A phenylalanine near the end of the target chain is the landmark of this site, a large ring with an isoleucine and two aspartates close by. The target is a syntrophin C-terminal PH domain-containing protein from Strongyloidea, possibly just one domain of it, and the design is an 86-residue minibinder.

Target sequence: MLDIFINAYYKSVYAAVIAMQSRTFACSYEGRPSGLVLDIKQGISLYDIPTKSYVWHYRFRDLHSSADDGKVHVLLMFKDERSLNPGKLEPKDIECDEVLAVAYNIHSFLITKIVAADPDFLKQNPLL

Starting binder: MSIIERVVNALERLAEYADDEKKKKEIIKELESLFDEAGLSESDKKRLIRLIKTIAEYGFPNEAFKEILLTALKNYASKIVEEALQ

Here is the predicted structure of the unmutated complex.
């Protein structure tokens, strides 16, 4: 029963991600109106609406951990091995009304990156 | 322990040591050896190792993602190994 539910969840996430190249969430970053952009090719970035420019940009592989409070805060911890301080965690605190949708989509894009390595991975994982 | 049990154990350790590059490389070598022992075709071995390396590279950024993904990987790898042992 639980395995059937988990497999149905995987199929739903996989189907949504296959259809999607990019998703943007309205948010606030350091008190400024912003857009959190999840893009299959470009990674995770933050767009500052007032200046019409990107503040930071990371690859999905740079995402070390994510956490949320189930309400309005998503904390993304990045670790960029290419940076001047490759072992340093870089926290990004995002305020967003769609916290659960953000978490869902981050997982969906990560799964898409993984499935590209073996397209049969989820197809050969039955409901059991 | 059976070969399948050893594969499952190795995958669990891969997730446990996600931040330890040395241990991850050792565990991946262990998995390669187990797949050879199980008689996987070179095609299946290469494909499965590529998937495992990709998952190890992206890591497990939260516990819910880890649980779902690790369970799927254990089931997938076990099925392939099981078919090879027949």
């Amino acid at each position: 029963m639980l395995d059937i539910f988990i497999n149905a969840y995987y199929k739903s996430v996989y189907a949504a991600v296959i259809a999607m190249q990019s998703r943007t969430f309205a948010c606030s970053y350091e008190g400024r109106p912003s857009g959190l952009v999840l893009d299959i090719k470009q990674g995770i970035s933050l767009y500052d609406i007032p200046t019409k420019s990107y503040v930071w940009h990371y690859r999905f592989r740079d995402l070390h951990s994510s956490a949320d409070d189930g309400k309005v805060h998503v904390l993304l911890m990045f670790k960029d091995e290419r940076s001047l301080n490759p072992g340093k965690l870089e926290p990004k605190d995002i305020e967003c009304d769609e916290v659960l949708a953000v978490a869902y989509n981050i997982h969906s894009f990560l799964i898409t990156k993984i499935v590209a390595a073996d397209p049969d991975f989820l197809k050969q994982n039955p409901l059991l | 322990m059976s070969i399948i049990e050893r594969v499952v154990n190795a995958l669990e350790r891969l997730a446990e040591y996600a931040d330890d590059e040395k241990k991850k490389k050792e565990i991946i070598k262990e998995l390669e050896s187990l797949f050879d022992e199980a008689g996987l075709s070179e095609s299946d071995k290469k494909r499965l190792i590529r998937l495992i390396k990709t998952i190890a590279e992206y890591g497990f950024p939260n516990e819910a993602f880890k649980e779902i993904l690790l369970t799927a990987l254990k089931n997938y790898a076990s099925k392939i190994v099981e078919e090879a042992l027949q």

All structures and changes in binding here are computed, and none has been checked by measurement. Each trial swaps binder residues in the baseline, the best design so far, and is judged against it.

## Trial 1: Glu57, Tyr58 and Ala72

In helix 3, Glu57 forms a salt bridge with target Arg61, and Tyr58 lies against target Phe60, Arg61 and Lys113. Ala72 in helix 4 touches the landmark, Phe121. What follows from Glu57 to Thr, Tyr58 to Gln and Ala72 to Met?

The modelled interaction gets much weaker, and the binder has no reliable placement. Losing the ring may matter, but the swaps cannot be separated.

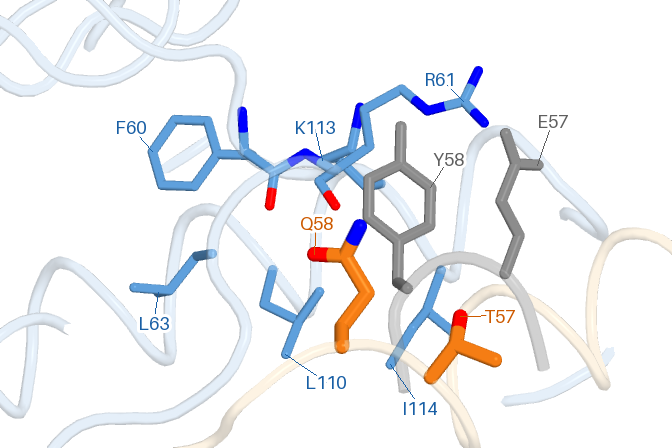
Tyr58 to Gln and Glu57 to Thr near Phe60, Arg61 and Lys113, with old side chains gray, new ones orange and target residues blue. In every panel, a dashed line is a polar contact in that particular model; the discussion ignores those that don't recur across predictions.

## Trial 2: Thr54, Pro61 and Ala72

Thr54 in helix 3 touches target Ile114 and Ala117, while Pro61, in the following loop, meets target Leu63, Ser65 and Leu110. How do Thr54 to Val, Pro61 to Phe and Ala72 to Tyr fare?

They are predicted to impair binding severely, leaving the docking uncertain. Large rings may crowd positions that held small residues.

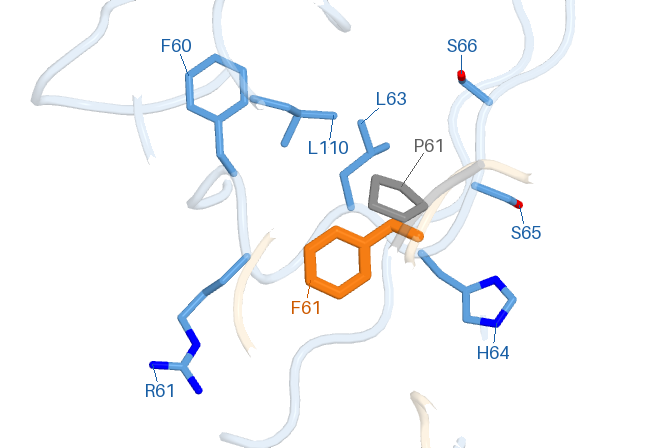
Pro61 to Phe near target Leu63, Ser65 and Leu110.

## Trial 3: Tyr76

Tyr76 in helix 4 hydrogen-bonds to target Asp118 and touches Asp120, Phe121 and Gln124. What does Tyr76 to Phe do?

It is predicted to be very damaging, and no dependable complex emerges. Only the hydroxyl is removed, so its bond to Asp118 probably matters.

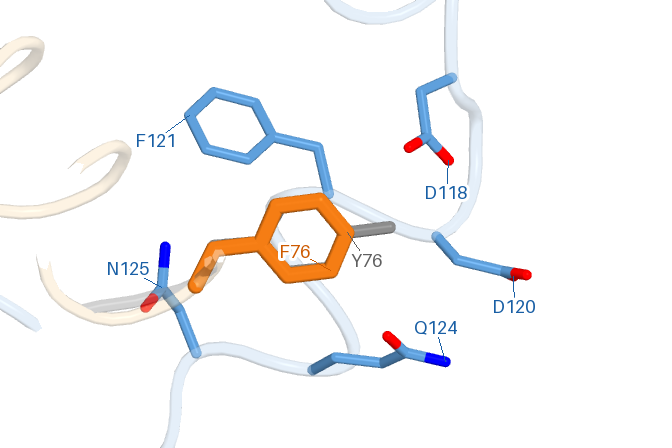
Tyr76 to Phe, overlaid on the baseline pose near target Asp118 and Phe121.

## Trial 4: Leu69

Leu69 in helix 4 rests against target Ile114 and Phe121. How does the shorter side chain of Leu69 to Val compare?

The modelled interaction gets stronger, and this becomes the baseline. Val69 gives up those contacts but makes a hydrogen bond involving the backbone with target Tyr10, and binder Phe65 now reaches Ile114. Less bulk may let the helix settle differently.

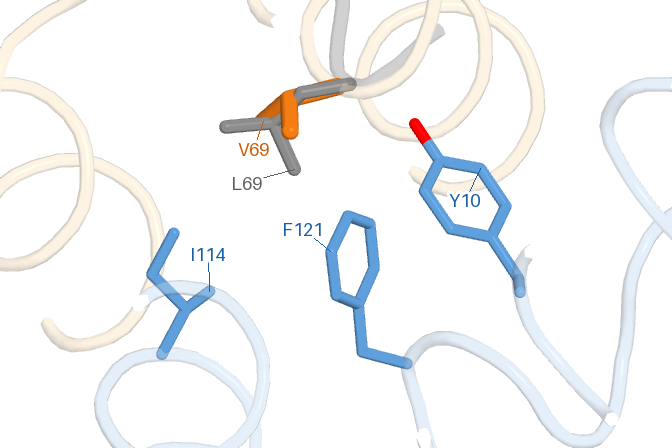
Leu69 to Val with target Tyr10, Ile114 and Phe121.

## Trial 5: Leu51

Leu51 in helix 3 sits against target Asp118 and Phe121. What happens with Leu51 to Ser?

Predicted binding diminishes sharply, with no clear docking position. A small polar residue probably leaves the ring of Phe121 poorly covered.

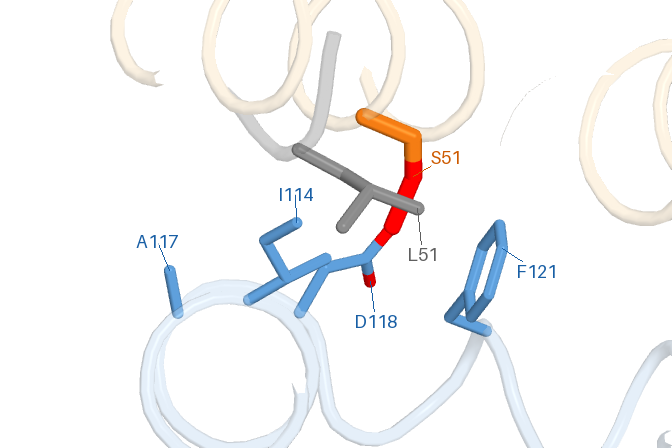
Leu51 to Ser near target Asp118 and Phe121.

## Trial 6: Ala64, Phe65 and Tyr76

In helix 4, Ala64 grazes target His107, Phe65 spans His107, Leu110, Ile111 and Ile114, and Tyr76 bonds to Asp118. Where do Ala64 to Phe, Phe65 to Leu and Tyr76 to Leu lead?

The design is far inferior by the score and cannot be placed reliably. Losing the Tyr76 hydroxyl could be enough, so the other swaps remain unjudged.

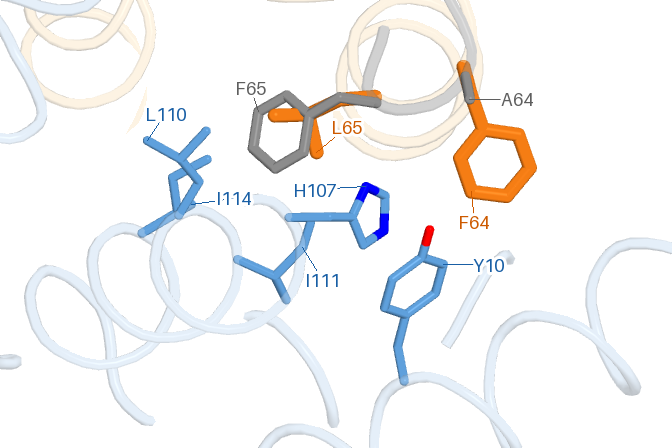
Phe65 to Leu and Ala64 to Phe near target His107, Leu110 and Ile111.

## Trial 7: Leu73

Leu73 in helix 4 touches target Phe121. Does Leu73 to Ile, an exchange of isomers, make a difference?

It is predicted to impair binding greatly, and the pose becomes uncertain. Isoleucine is equally greasy but branches nearer the backbone, so shape may be decisive.

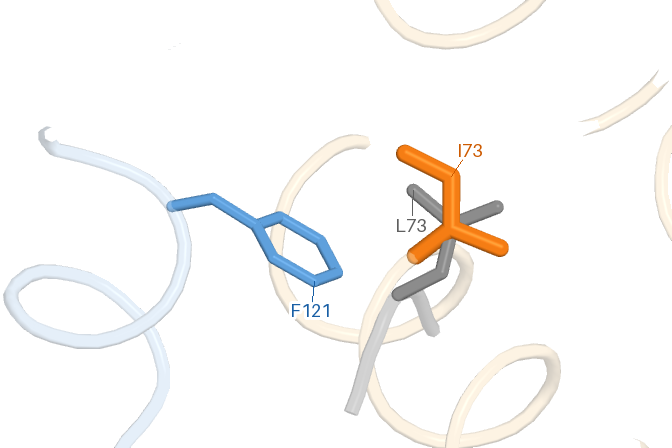
Leu73 to Ile beside target Phe121.

## Trial 8: Tyr58

Tyr58 still lies against target Phe60, Arg61 and Lys113. What is the effect of Tyr58 to Ser alone?

The modelled interaction weakens greatly, and no convincing arrangement is found. Serine keeps a hydroxyl but presumably cannot replace the ring's broad contact with the phenylalanine and the long arginine and lysine chains.

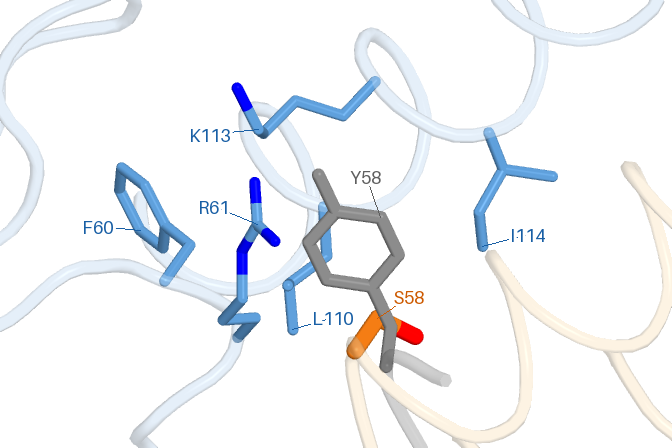
Tyr58 to Ser near target Phe60, Arg61 and Lys113.

## Trial 9: Pro61 and Ala72

Besides its side-chain contacts, Pro61 shares a backbone hydrogen bond with Ser66 on a target strand. Ala72 now touches target Tyr10 and Phe121. What comes of Pro61 to Val with Ala72 to Ser?

The pair is predicted to boost binding greatly and joins the baseline. Val61 keeps proline's partners and backbone bond, while Ser72 retains only Phe121. Target Ile114 gains contact with binder Tyr58 and loses it with Phe65. These modest shifts do not readily explain so large a gain.

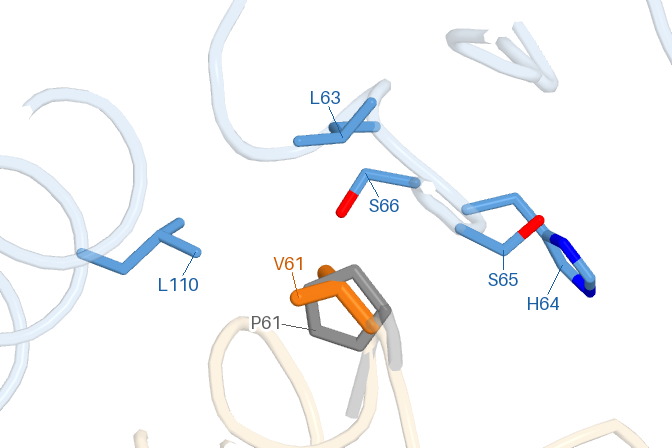
Pro61 to Val near target Leu63, Ser65, Ser66 and Leu110.

## Trial 10: Asn75 and Lys79

Further along helix 4, Asn75 brushes target Asn125, and Lys79 hydrogen-bonds to the backbone of target Gln124. How do Asn75 to Gly and Lys79 to Phe turn out?

The variant is far inferior by the score, with its docking unresolved. Glycine may loosen the helix, and phenylalanine cannot supply lysine's hydrogen bond.

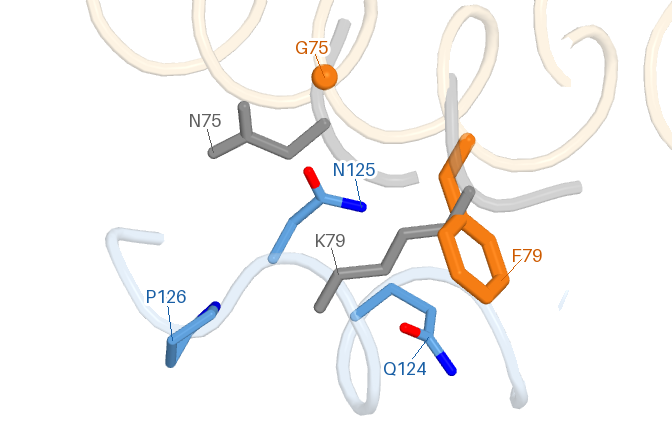
Lys79 to Phe and Asn75 to Gly near target Gln124 and Asn125.

## Trial 11: Asp19 and Tyr58

Asp19, in a binder loop, hydrogen-bonds to target His64, and Tyr58 now also covers target Leu110 and Ile114. Could Asp19 to Leu and Tyr58 to Glu suit these neighbors?

Together they are predicted to be highly damaging, and no trustworthy pose results. Glutamate might pair with target Arg61 or Lys113, but it probably suits the greasy residues poorly. The lost His64 bond may contribute too.

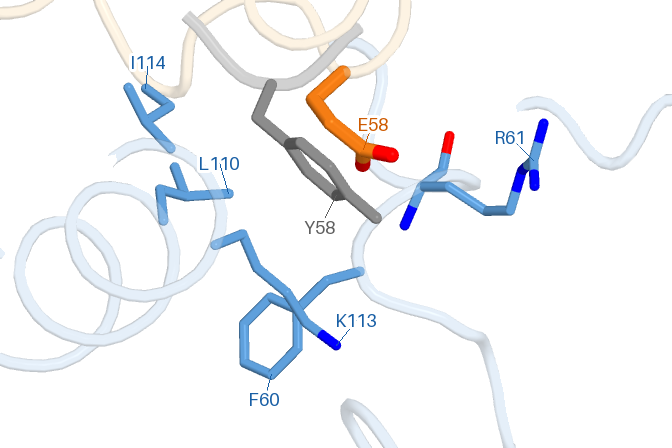
Tyr58 to Glu, overlaid on the baseline pose near target Arg61, Leu110, Lys113 and Ile114.

## Trial 12: Gly59

Gly59 in helix 3 only grazes target Ile114. What does the added methyl of Gly59 to Ala bring?

It is predicted to diminish binding substantially. Ala59 brushes target Leu110, and although some contacts appear elsewhere, Asp19 loses target His64, Tyr58 loses Ile114 and Val61 loses Leu63. Glycine may permit a tight turn that alanine distorts.

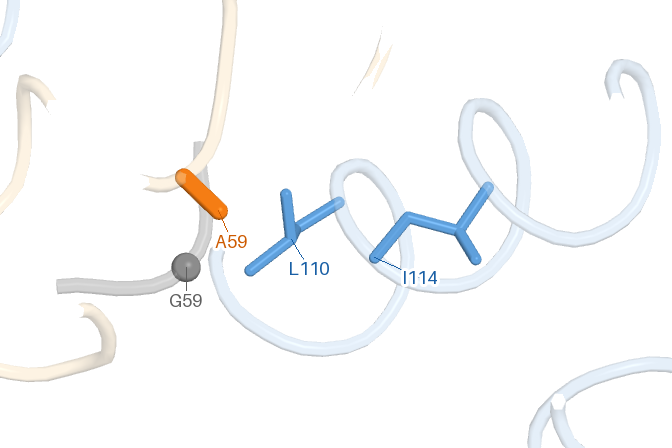
Gly59 to Ala near target Leu110 and Ile114.

## Trial 13: Glu57, Ile68 and Val81

Glu57 still pairs with target Arg61. In helix 4, Ile68 touches target Ile6, while Val81 has no consistent partner on the target. How do Glu57 to Val, Ile68 to Leu and Val81 to Ile compare?

The design is superior by the score and becomes the baseline. Val57 touches Arg61 without a salt bridge, and Ile81 still makes no lasting target contact. Leu68 keeps Ile6, and both it and Phe65 reach target Tyr10. This added nonpolar contact may help, though no swap is isolated.

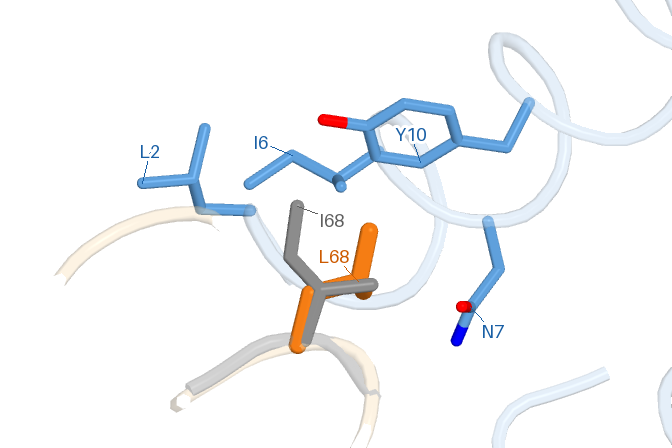
Ile68 to Leu near target Ile6 and Tyr10.

## Trial 14: Leu51 and Leu73

Both leucines touch target Phe121, and Leu51 also meets Asp118. What follows from Leu51 to Asp and Leu73 to Glu?

The modelled interaction gets far weaker, without a credible placement. Negative charges beside a nonpolar ring and the target's aspartates are likely to be costly.

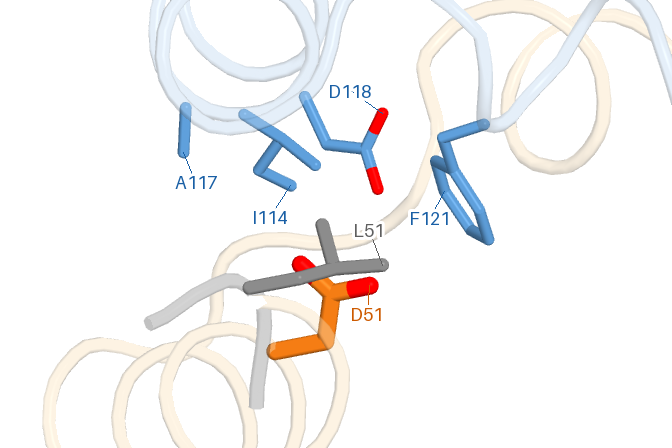
Leu51 to Asp, overlaid on the baseline pose near target Asp118 and Phe121.

## Trial 15: Val57, Val61 and Tyr76

Val57 touches target Arg61, Val61 meets Leu63, Ser65 and Leu110, and Tyr76 bonds to Asp118. What happens with Val57 to Ala, Val61 to Gly and Tyr76 to Ala?

Predicted binding is badly impaired, and the docking is in doubt. Each swap removes contact surface, and the Tyr76 hydroxyl disappears again.

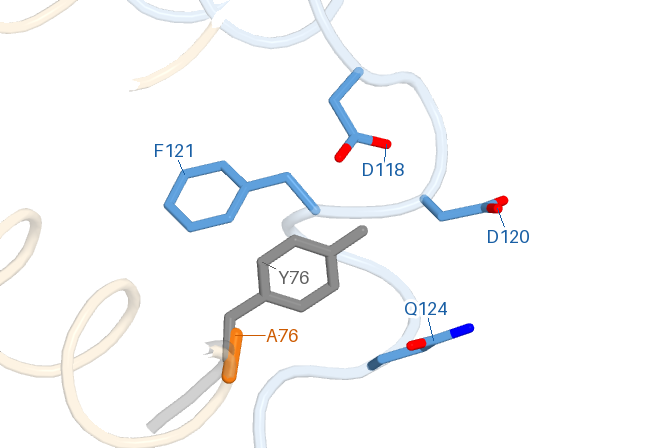
Tyr76 to Ala, overlaid on the baseline pose near target Asp118, Asp120 and Phe121.

## Trial 16: Val61

Val61 lies against the target strand, with its backbone bonded to Ser66. What does Val61 to Pro, restoring the starting residue, do on its own?

It is predicted to be strongly damaging. Pro61 keeps the same partners, but the binder shifts. Helix 4 gains contacts, including with target Tyr9 and Tyr10, while helix 3 loses some with Ala117, Asp118 and Phe121. Proline's rigid backbone may tilt the helices, which suggests valine contributed to the gain in trial 9.

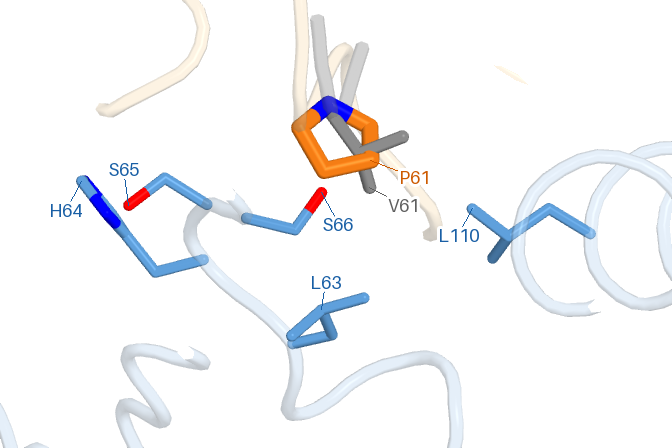
Val61 to Pro near target Leu63, Ser65, Ser66 and Leu110.

## Trial 17: Arg47

Arg47 in helix 3 forms salt bridges with target Asp118 and Asp120. How does Arg47 to Tyr fare?

The swap is predicted to diminish binding steeply, leaving no well-defined complex. Neutral tyrosine probably cannot replace a positive charge beside these acids.

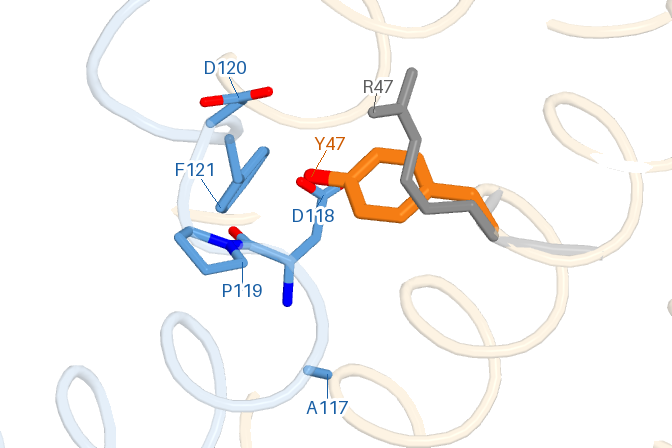
Arg47 to Tyr, overlaid on the baseline pose near target Asp118 and Asp120.

The best design overall comes from trial 13 and carries Glu57 to Val, Pro61 to Val, Ile68 to Leu, Leu69 to Val, Ala72 to Ser and Val81 to Ile. It is far superior to the start by the score, and its interface is modelled with confidence.

Final binder: MSIIERVVNALERLAEYADDEKKKKEIIKELESLFDEAGLSESDKKRLIRLIKTIAVYGFVNEAFKELVLTSLKNYASKIIEEALQ

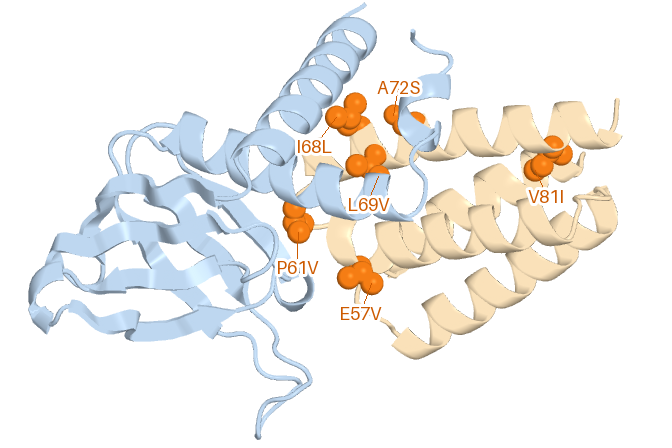
The final complex, with the target pale blue, the binder pale orange and side chains that differ from the start as orange spheres.

Around target Phe121, the predictions favor leucines at binder positions 51 and 73. The acidic patch of Asp118 and Asp120 is best met by Arg47's positive charge and Tyr76's hydroxyl. Tyr58 supplies a broad ring for the surface from target Phe60 to Ile114, with glycine preferred at 59 and valine over proline at 61. Valine also beats leucine at 69. Phe65 and Leu68 cover target Tyr10, though their individual value is untested, and the salt bridge from position 57 appears dispensable.

The predictions argue against small polar or acidic replacements for Leu51 and Tyr58, and against removing Arg47's charge. Even subtle changes, such as isoleucine at 73, phenylalanine at 76 or alanine at 59, are expected to cost a great deal.